# Minibinder design against an RHS repeat protein

The target is an RHS repeat protein from Enterobacterales.

Target sequence: MRNGAEQRTTYGYDAFGRRSWKQDAFGVTTFVWDGNRLLSELRGGRSHLWIYEDDSFAPLAQISLGKGDTEHDAEVYWYHNDVSGMPRELTGAGGEIAWRADTA

Starting binder: MSIEIRKYDGSFEYEGKTYPFIINLIEIEDRIDALLFTDDDEEVNGILSSEDPIRLYFDNGKTLLKASAVGPAPNIVLRLIKQ

Predicted starting complex, target first:
């Protein structure tokens, strides 16, 4: 029973120990890093790109779009971080909450 | 502050062959990053690793930009070089 398919997630790492890919039952996710800041991930033809403040690990925005999408189909989410730079919520273009952290 | 995203068709020309791609330019303030999609991962990785900066032609050859690759295929991220 414990050899079921849901236990098979595997990972690959680059020479600097940063995760370069992940494979689970539903597919492969690849990761691109800018130094130690996660810049992009790609899964199933859909890319997520992170925009950061200059010289900071605090994200400003996440952009989500798929292969073949037009600019109209892209999704932009804005980060709202605490004073330490830790993300607390993500809002969409209309201000709606897409994600919110629990109590930190 | 706003983010502008534009999609173009383009191609690499390398050693007499043409390799098509789709590029999304993502502009925020004075910075442009790009996501590049191709069906020719291995060939494009060869091109991206052989030149820095690379030159990109798109919009029917009307646009030439210079970029540095930050990540290889399949997850190609480019950072455009401001002139």
């Amino acid at each position: 029973m414990r050899n079921g398919a849901e236990q098979r997630t595997t990972y690959g790492y680059d020479a600097f120990g940063r995760r370069s890919w992940k494979q689970d039952a539903f597919g492969v996710t690849t990761f691109v890093w800018d130094g130690n800041r996660l810049l992009s991930e790609l899964r199933g033809g859909r890319s997520h790109l992170w925009i950061y403040e200059d010289d900071s690990f605090a994200p400003l925005a996440q952009i989500s779009l798929g292969k073949g999408d037009t600019e109209h189909d892209a999704e932009v989410y804005w980060y709202h971080n605490d004073v330490s730079g830790m993300p607390r919520e993500l809002t969409g273009a209309g201000g709606e909450i897409a994600w919110r952290a629990d109590t930190a | 502050m706003s983010i502008e995203i534009r999609k173009y068709d383009g191609s690499f020309e390398y050693e007499g062959k043409t390799y098509p791609f789709i590029i999304n330019l993502i502009e925020i303030e004075d910075r442009i990053d790009a996501l590049l999609f191709t069906d020719d991962d291995e060939e494009v990785n060869g091109i991206l690793s052989s030149e820095d900066p690379i030159r990109l032609y798109f919009d029917n050859g009307k646009t030439l930009l210079k970029a540095s690759a930050v990540g290889p295929a399949p997850n190609i991220v480019l950072r455009l070089i401001k002139q």

Nothing here has been assayed: all structures and effects on binding are model predictions.

## Step 1

Substituting R to Q at position 31, I to V at 54, V to F at 70 and P to E at 74 may render the binder more potent than the starting design. Loop residue F70 lies against target D34 and L39, where valine met V32 and L39. E74 adds target T30 to its L42 contact. Q31 gives up a salt bridge to target D54, and position 54 stays off the interface. The larger ring plausibly helps, but no substitution is isolated. This design becomes the reference, the basis for further steps.

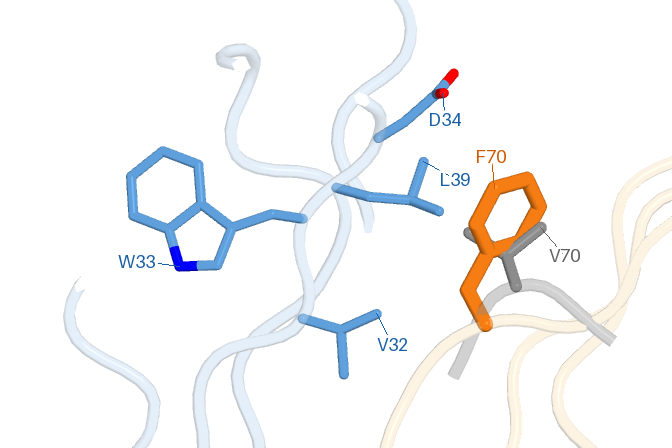
V to F at position 70 beside target V32, D34 and L39, with the old side chain gray, the new orange and target residues blue. Throughout, dashed lines are the polar contacts of just the one model drawn; the text counts only contacts that most of the models share.

## Step 2

Versus the reference, I to P at position 26, F to I at 70, E to D at 74 and R to L at 79 together give far worse predicted binding. The model cannot place this binder reliably. Proline may disrupt strand 2, where I26 meets target L49 and I63, and leucine cannot replace R79's salt bridge to target D34. The reference stands.

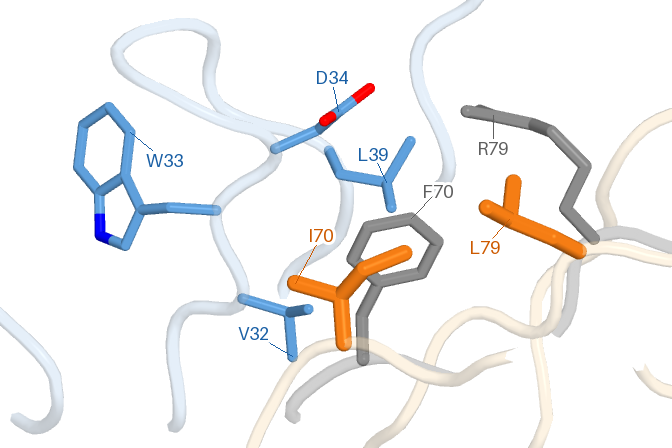
F to I at position 70 and R to L at 79, overlaid on the earlier pose near target D34 and L39.

## Step 3

Changing N to V at position 24 and F to D at 70 makes predicted binding far weaker. V24, in strand 2, still meets target L65 but cannot hydrogen-bond to the backbone of target D69. D70 only grazes target V32, and a carboxylate probably suits the acidic and hydrophobic D34–L39 patch poorly. Neither is kept.

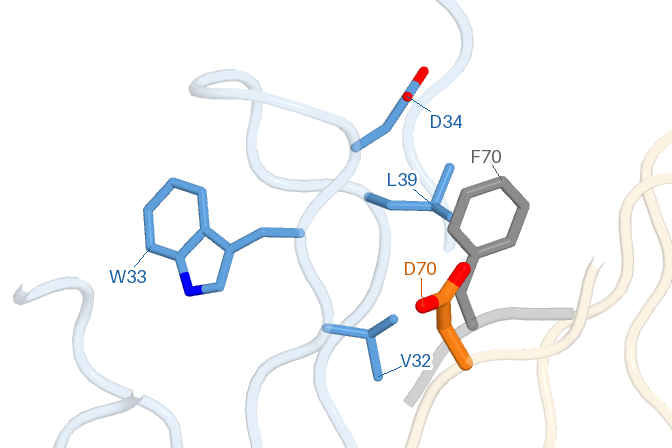
F to D at position 70 near target V32, D34 and L39.

## Step 4

Assuming the binder acquires I to H at position 5 and F to M at 37, the complex is expected to be far less stable. The binder shifts: position 5, in strand 1, leaves target I63, E71 and A74 for V32 and L39. In strand 3, M37 loses the ring's contact with target K67. Either loss could unseat the binder, and both substitutions are dropped.

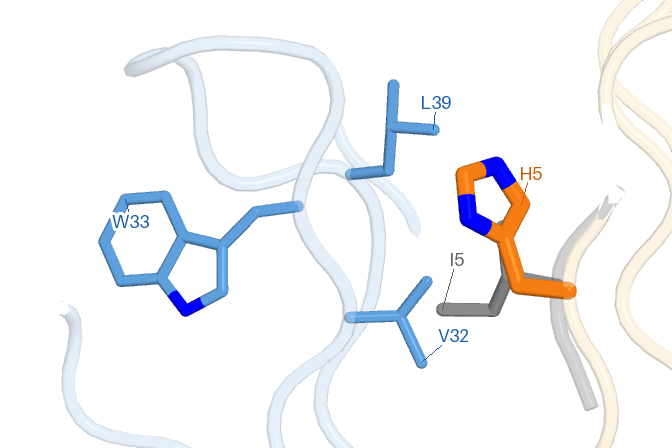
I to H at position 5 near target V32 and L39, with the old binder overlaid on the new pose.

## Step 5

According to the structural model, I to L at position 3, F to A at 37, F to N at 70 and V to Q at 77 greatly decrease binding. L3 trades target I63 for V76, A37 loses target K67, and N70 retains only target L39. Q77, in strand 6, hydrogen-bonds to target S40 but leaves V32 and L39 for L49. New polar contacts apparently cannot repay the lost packing. The reference is unchanged.

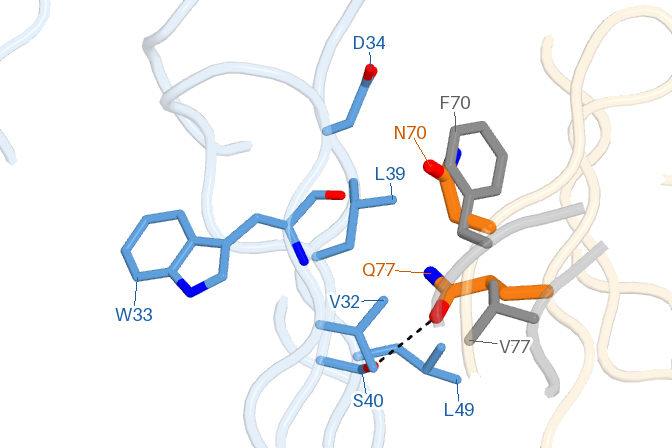
V to Q at position 77 and F to N at 70 among target V32, D34, L39, S40 and L49.

## Step 6

Substituting R to D at position 6, F to W at 37, P to E at 72 and E to I at 74 may render the binder far less potent. No dependable pose emerges, so contacts cannot identify the cause. In the reference, R6 and P72 are peripheral, while F37 meets target K67 and E74 meets target T30 and L42. None is kept.

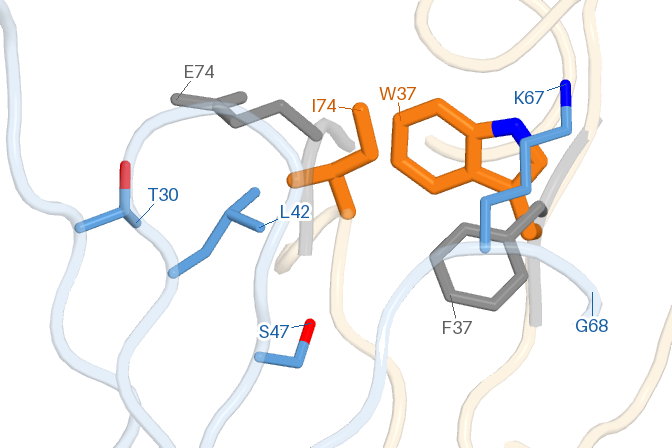
F to W at position 37 and E to I at 74, overlaid on the earlier pose near target T30, L42 and K67.

## Step 7

Versus the reference, the variant with R to T at position 6 and V to A at 77 is predicted to bind far worse. Position 6 only brushes target E71 either way. V77 rests on target V32 and L39, whereas alanine scarcely reaches L39. Lost hydrophobic contact is the likelier cause, though untested alone. Both are discarded.

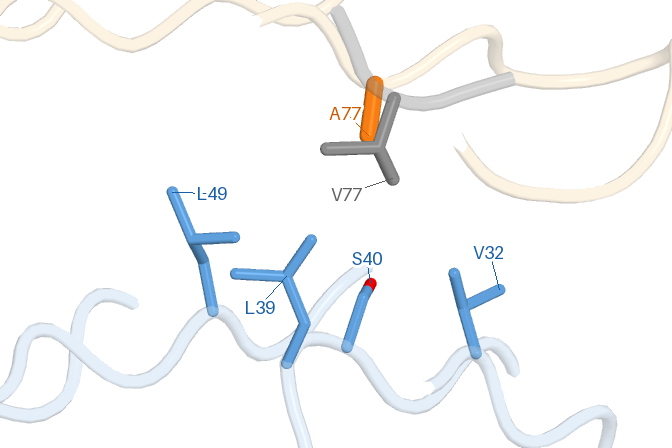
V to A at position 77 beside target V32 and L39.

## Step 8

Changing I to E at position 22 and I to V at 26 makes predicted binding little different. Both sit in strand 2. E22 gains a hydrogen bond to the backbone of target G68, and V26 keeps target L49 and I63, suggesting that a smaller branched side chain suffices. The reference stays.

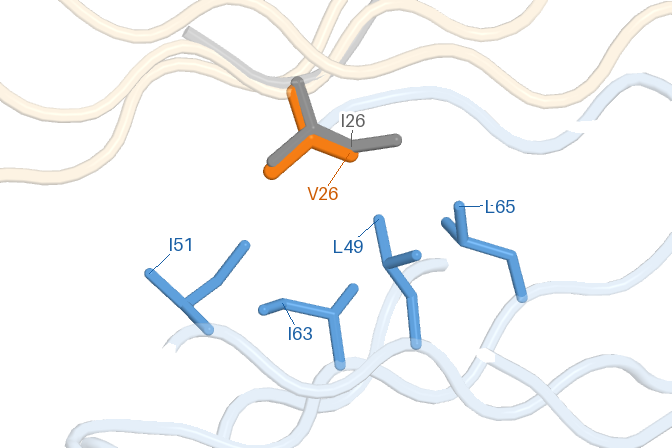
I to V at position 26 beside target L49 and I63.

## Step 9

Assuming the binder acquires I to F at position 28, the modelled complex is more stable. At this strand 2 position, isoleucine meets only target I51, while phenylalanine also reaches L60 and W78. The ring appears to cover a hydrophobic patch that isoleucine leaves partly open. This single substitution is carried into the new reference.

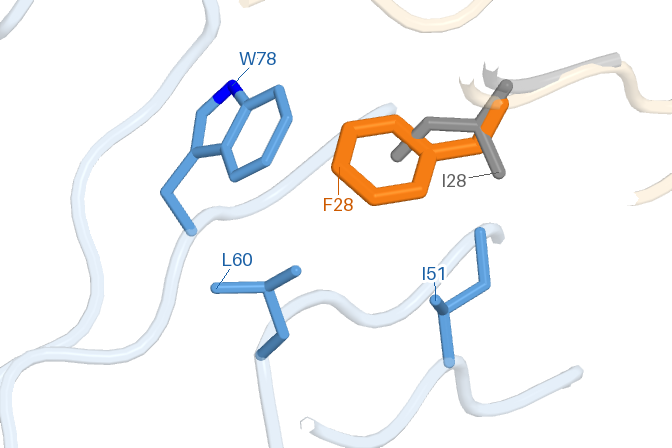
I to F at position 28 against target I51, L60 and W78.

## Step 10

According to the structural model, I to F at position 26 decreases binding. The ring adds target L49 and L65 to the I63 contact. However, binder I5 loses target I63 and A74, and binder N24 loses its hydrogen bond to target D69. The extra bulk seems to displace neighbouring contacts, so I26 stays.

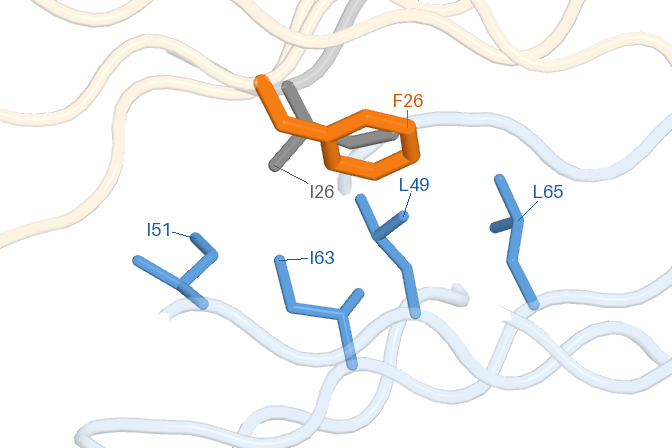
I to F at position 26 among target L49, I63 and L65.

## Step 11

Substituting A to V at position 69 may leave the binder about as potent as the reference. Neither side chain at this strand 5 position steadily touches the target. Binder N24's hydrogen bond to target D69 disappears without evident cost. A69 is retained.

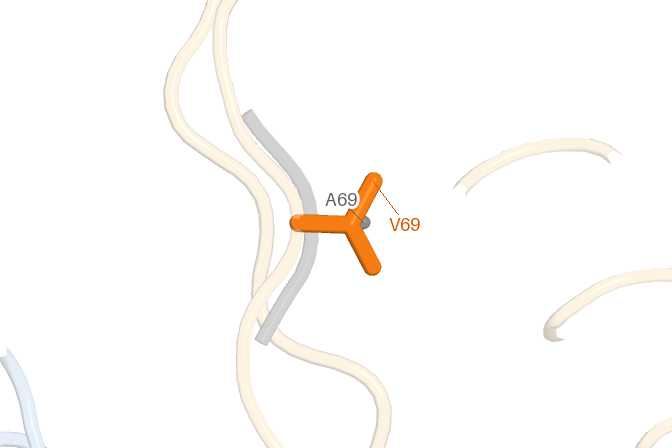
A to V at position 69, with no target residue close enough to draw.

## Step 12

Versus the reference, N to Q at position 24 with F to W at 37 gives better predicted binding. Q24 keeps target L65 and the D69 backbone hydrogen bond, and adds contact with G68 and a bond to the G66 backbone. Its longer amide side chain seems suited to this target loop. W37 lies against target K67, as phenylalanine did. Credit cannot be divided, and both enter the reference.

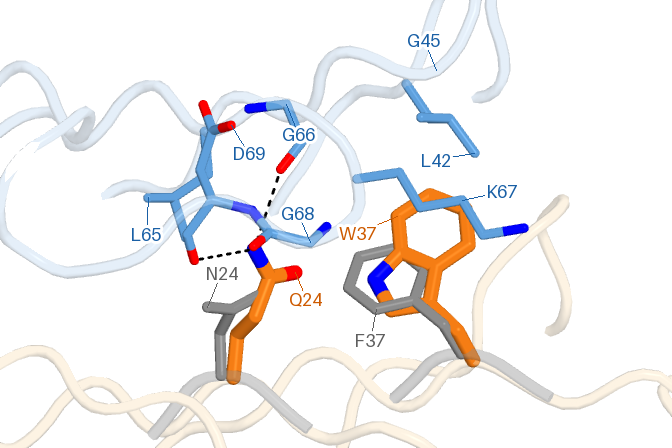
N to Q at position 24 and F to W at 37 along target L65, G66, K67, G68 and D69.

## Step 13

Changing W to F at position 37 and L to P at 80 makes predicted binding weaker. F37 still meets target K67, and position 80 remains off the interface. Proline may distort strand 6, close to binder V77 and R79, so this does not establish that tryptophan beats phenylalanine. The reference holds.

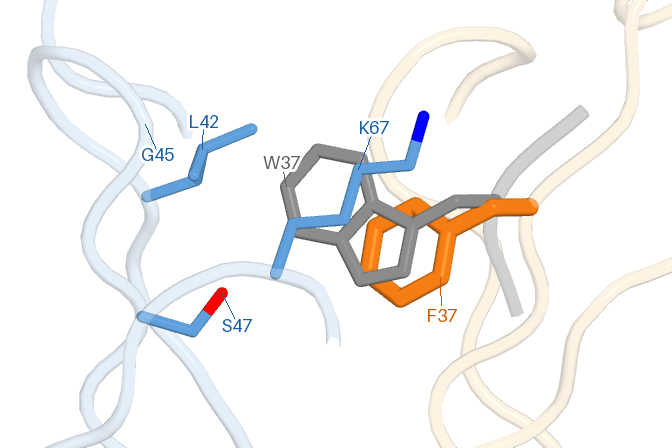
W to F at position 37 beside target K67.

## Step 14

Assuming the binder acquires Q to R at position 24, the complex is expected to be less stable. Arginine keeps target L65 and the G66 hydrogen bond and forms a salt bridge with D73, but loses G68 and the D69 bond. A close fit to the loop appears more valuable than this charge pair. Q24 stays.

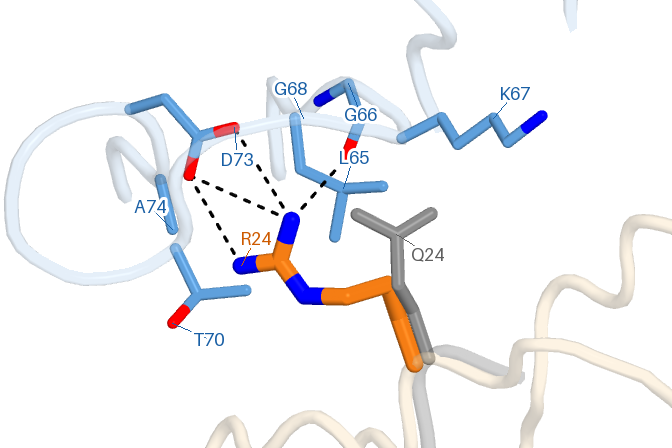
Q to R at position 24 near target L65, G66, G68 and D73.

## Step 15

According to the structural model, I to V at position 26 with D to N at 33 leaves binding essentially unaffected. V26 keeps target I63 and picks up L49, while N33, in strand 3, has a looser contact with L49 than aspartate. Valine again seems tolerated, but neither substitution is adopted.

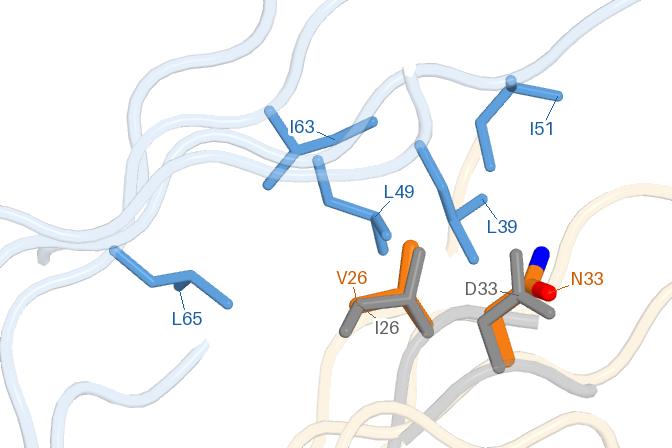
I to V at position 26 and D to N at 33 near target L49, I51 and I63.

## Step 16

Substituting P to Y at position 72 may leave the binder's potency about the same. Both side chains at this loop position only skim target T30 and V32, so the ring seems to find little surface to cover. P72 is retained.

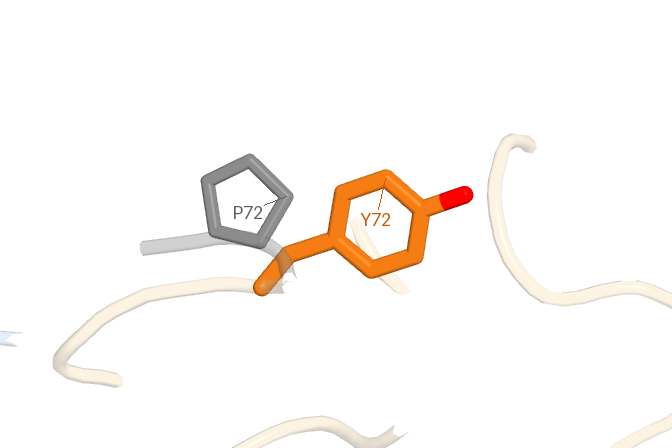
P to Y at position 72, with no target residue close enough to draw.

## The resulting design

The best design is the reference from step 12, which also carries the substitutions from steps 1 and 9. It is predicted to bind far better than the starting binder, with a confidently modelled interface.

Final binder: MSIEIRKYDGSFEYEGKTYPFIIQLIEFEDQIDALLWTDDDEEVNGILSSEDPVRLYFDNGKTLLKASAFGPAENIVLRLIKQ

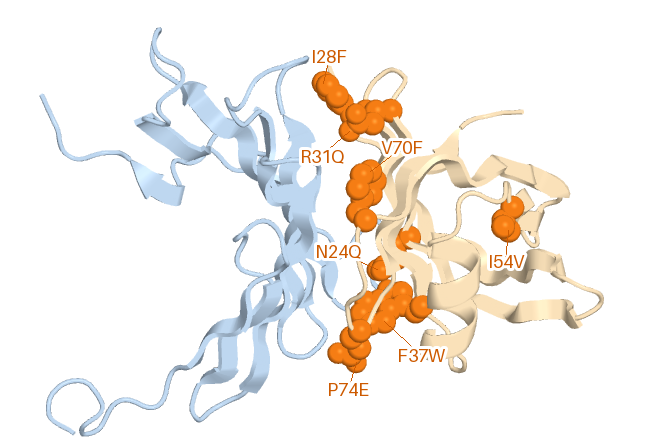
The whole final complex, with the target pale blue, the binder pale orange and substituted side chains as orange spheres.

## What this target wants

The predictions favor hydrophobic coverage of the target's strands. The clearest case is aromatic binder F28 on target I51, L60 and W78, supported by binder M1 and I3. Binder position 26 suits isoleucine or valine against target I63. Binder F70 and V77 cover the patch around target L39, and R79 pairs with target D34, though none of these was varied alone.

Along the target's 65–74 stretch, the models favor binder Q24 for backbone hydrogen bonds, an aromatic residue at 37 against target K67, and hydrophobic I5 against target E71 and A74.

The predictions disfavor phenylalanine at binder position 26 and arginine at 24, despite the contacts each adds. On evidence from combined substitutions only, they also argue against strand prolines, polar residues at 5, 70 or 77, alanine at 77, and losing the ring at 37.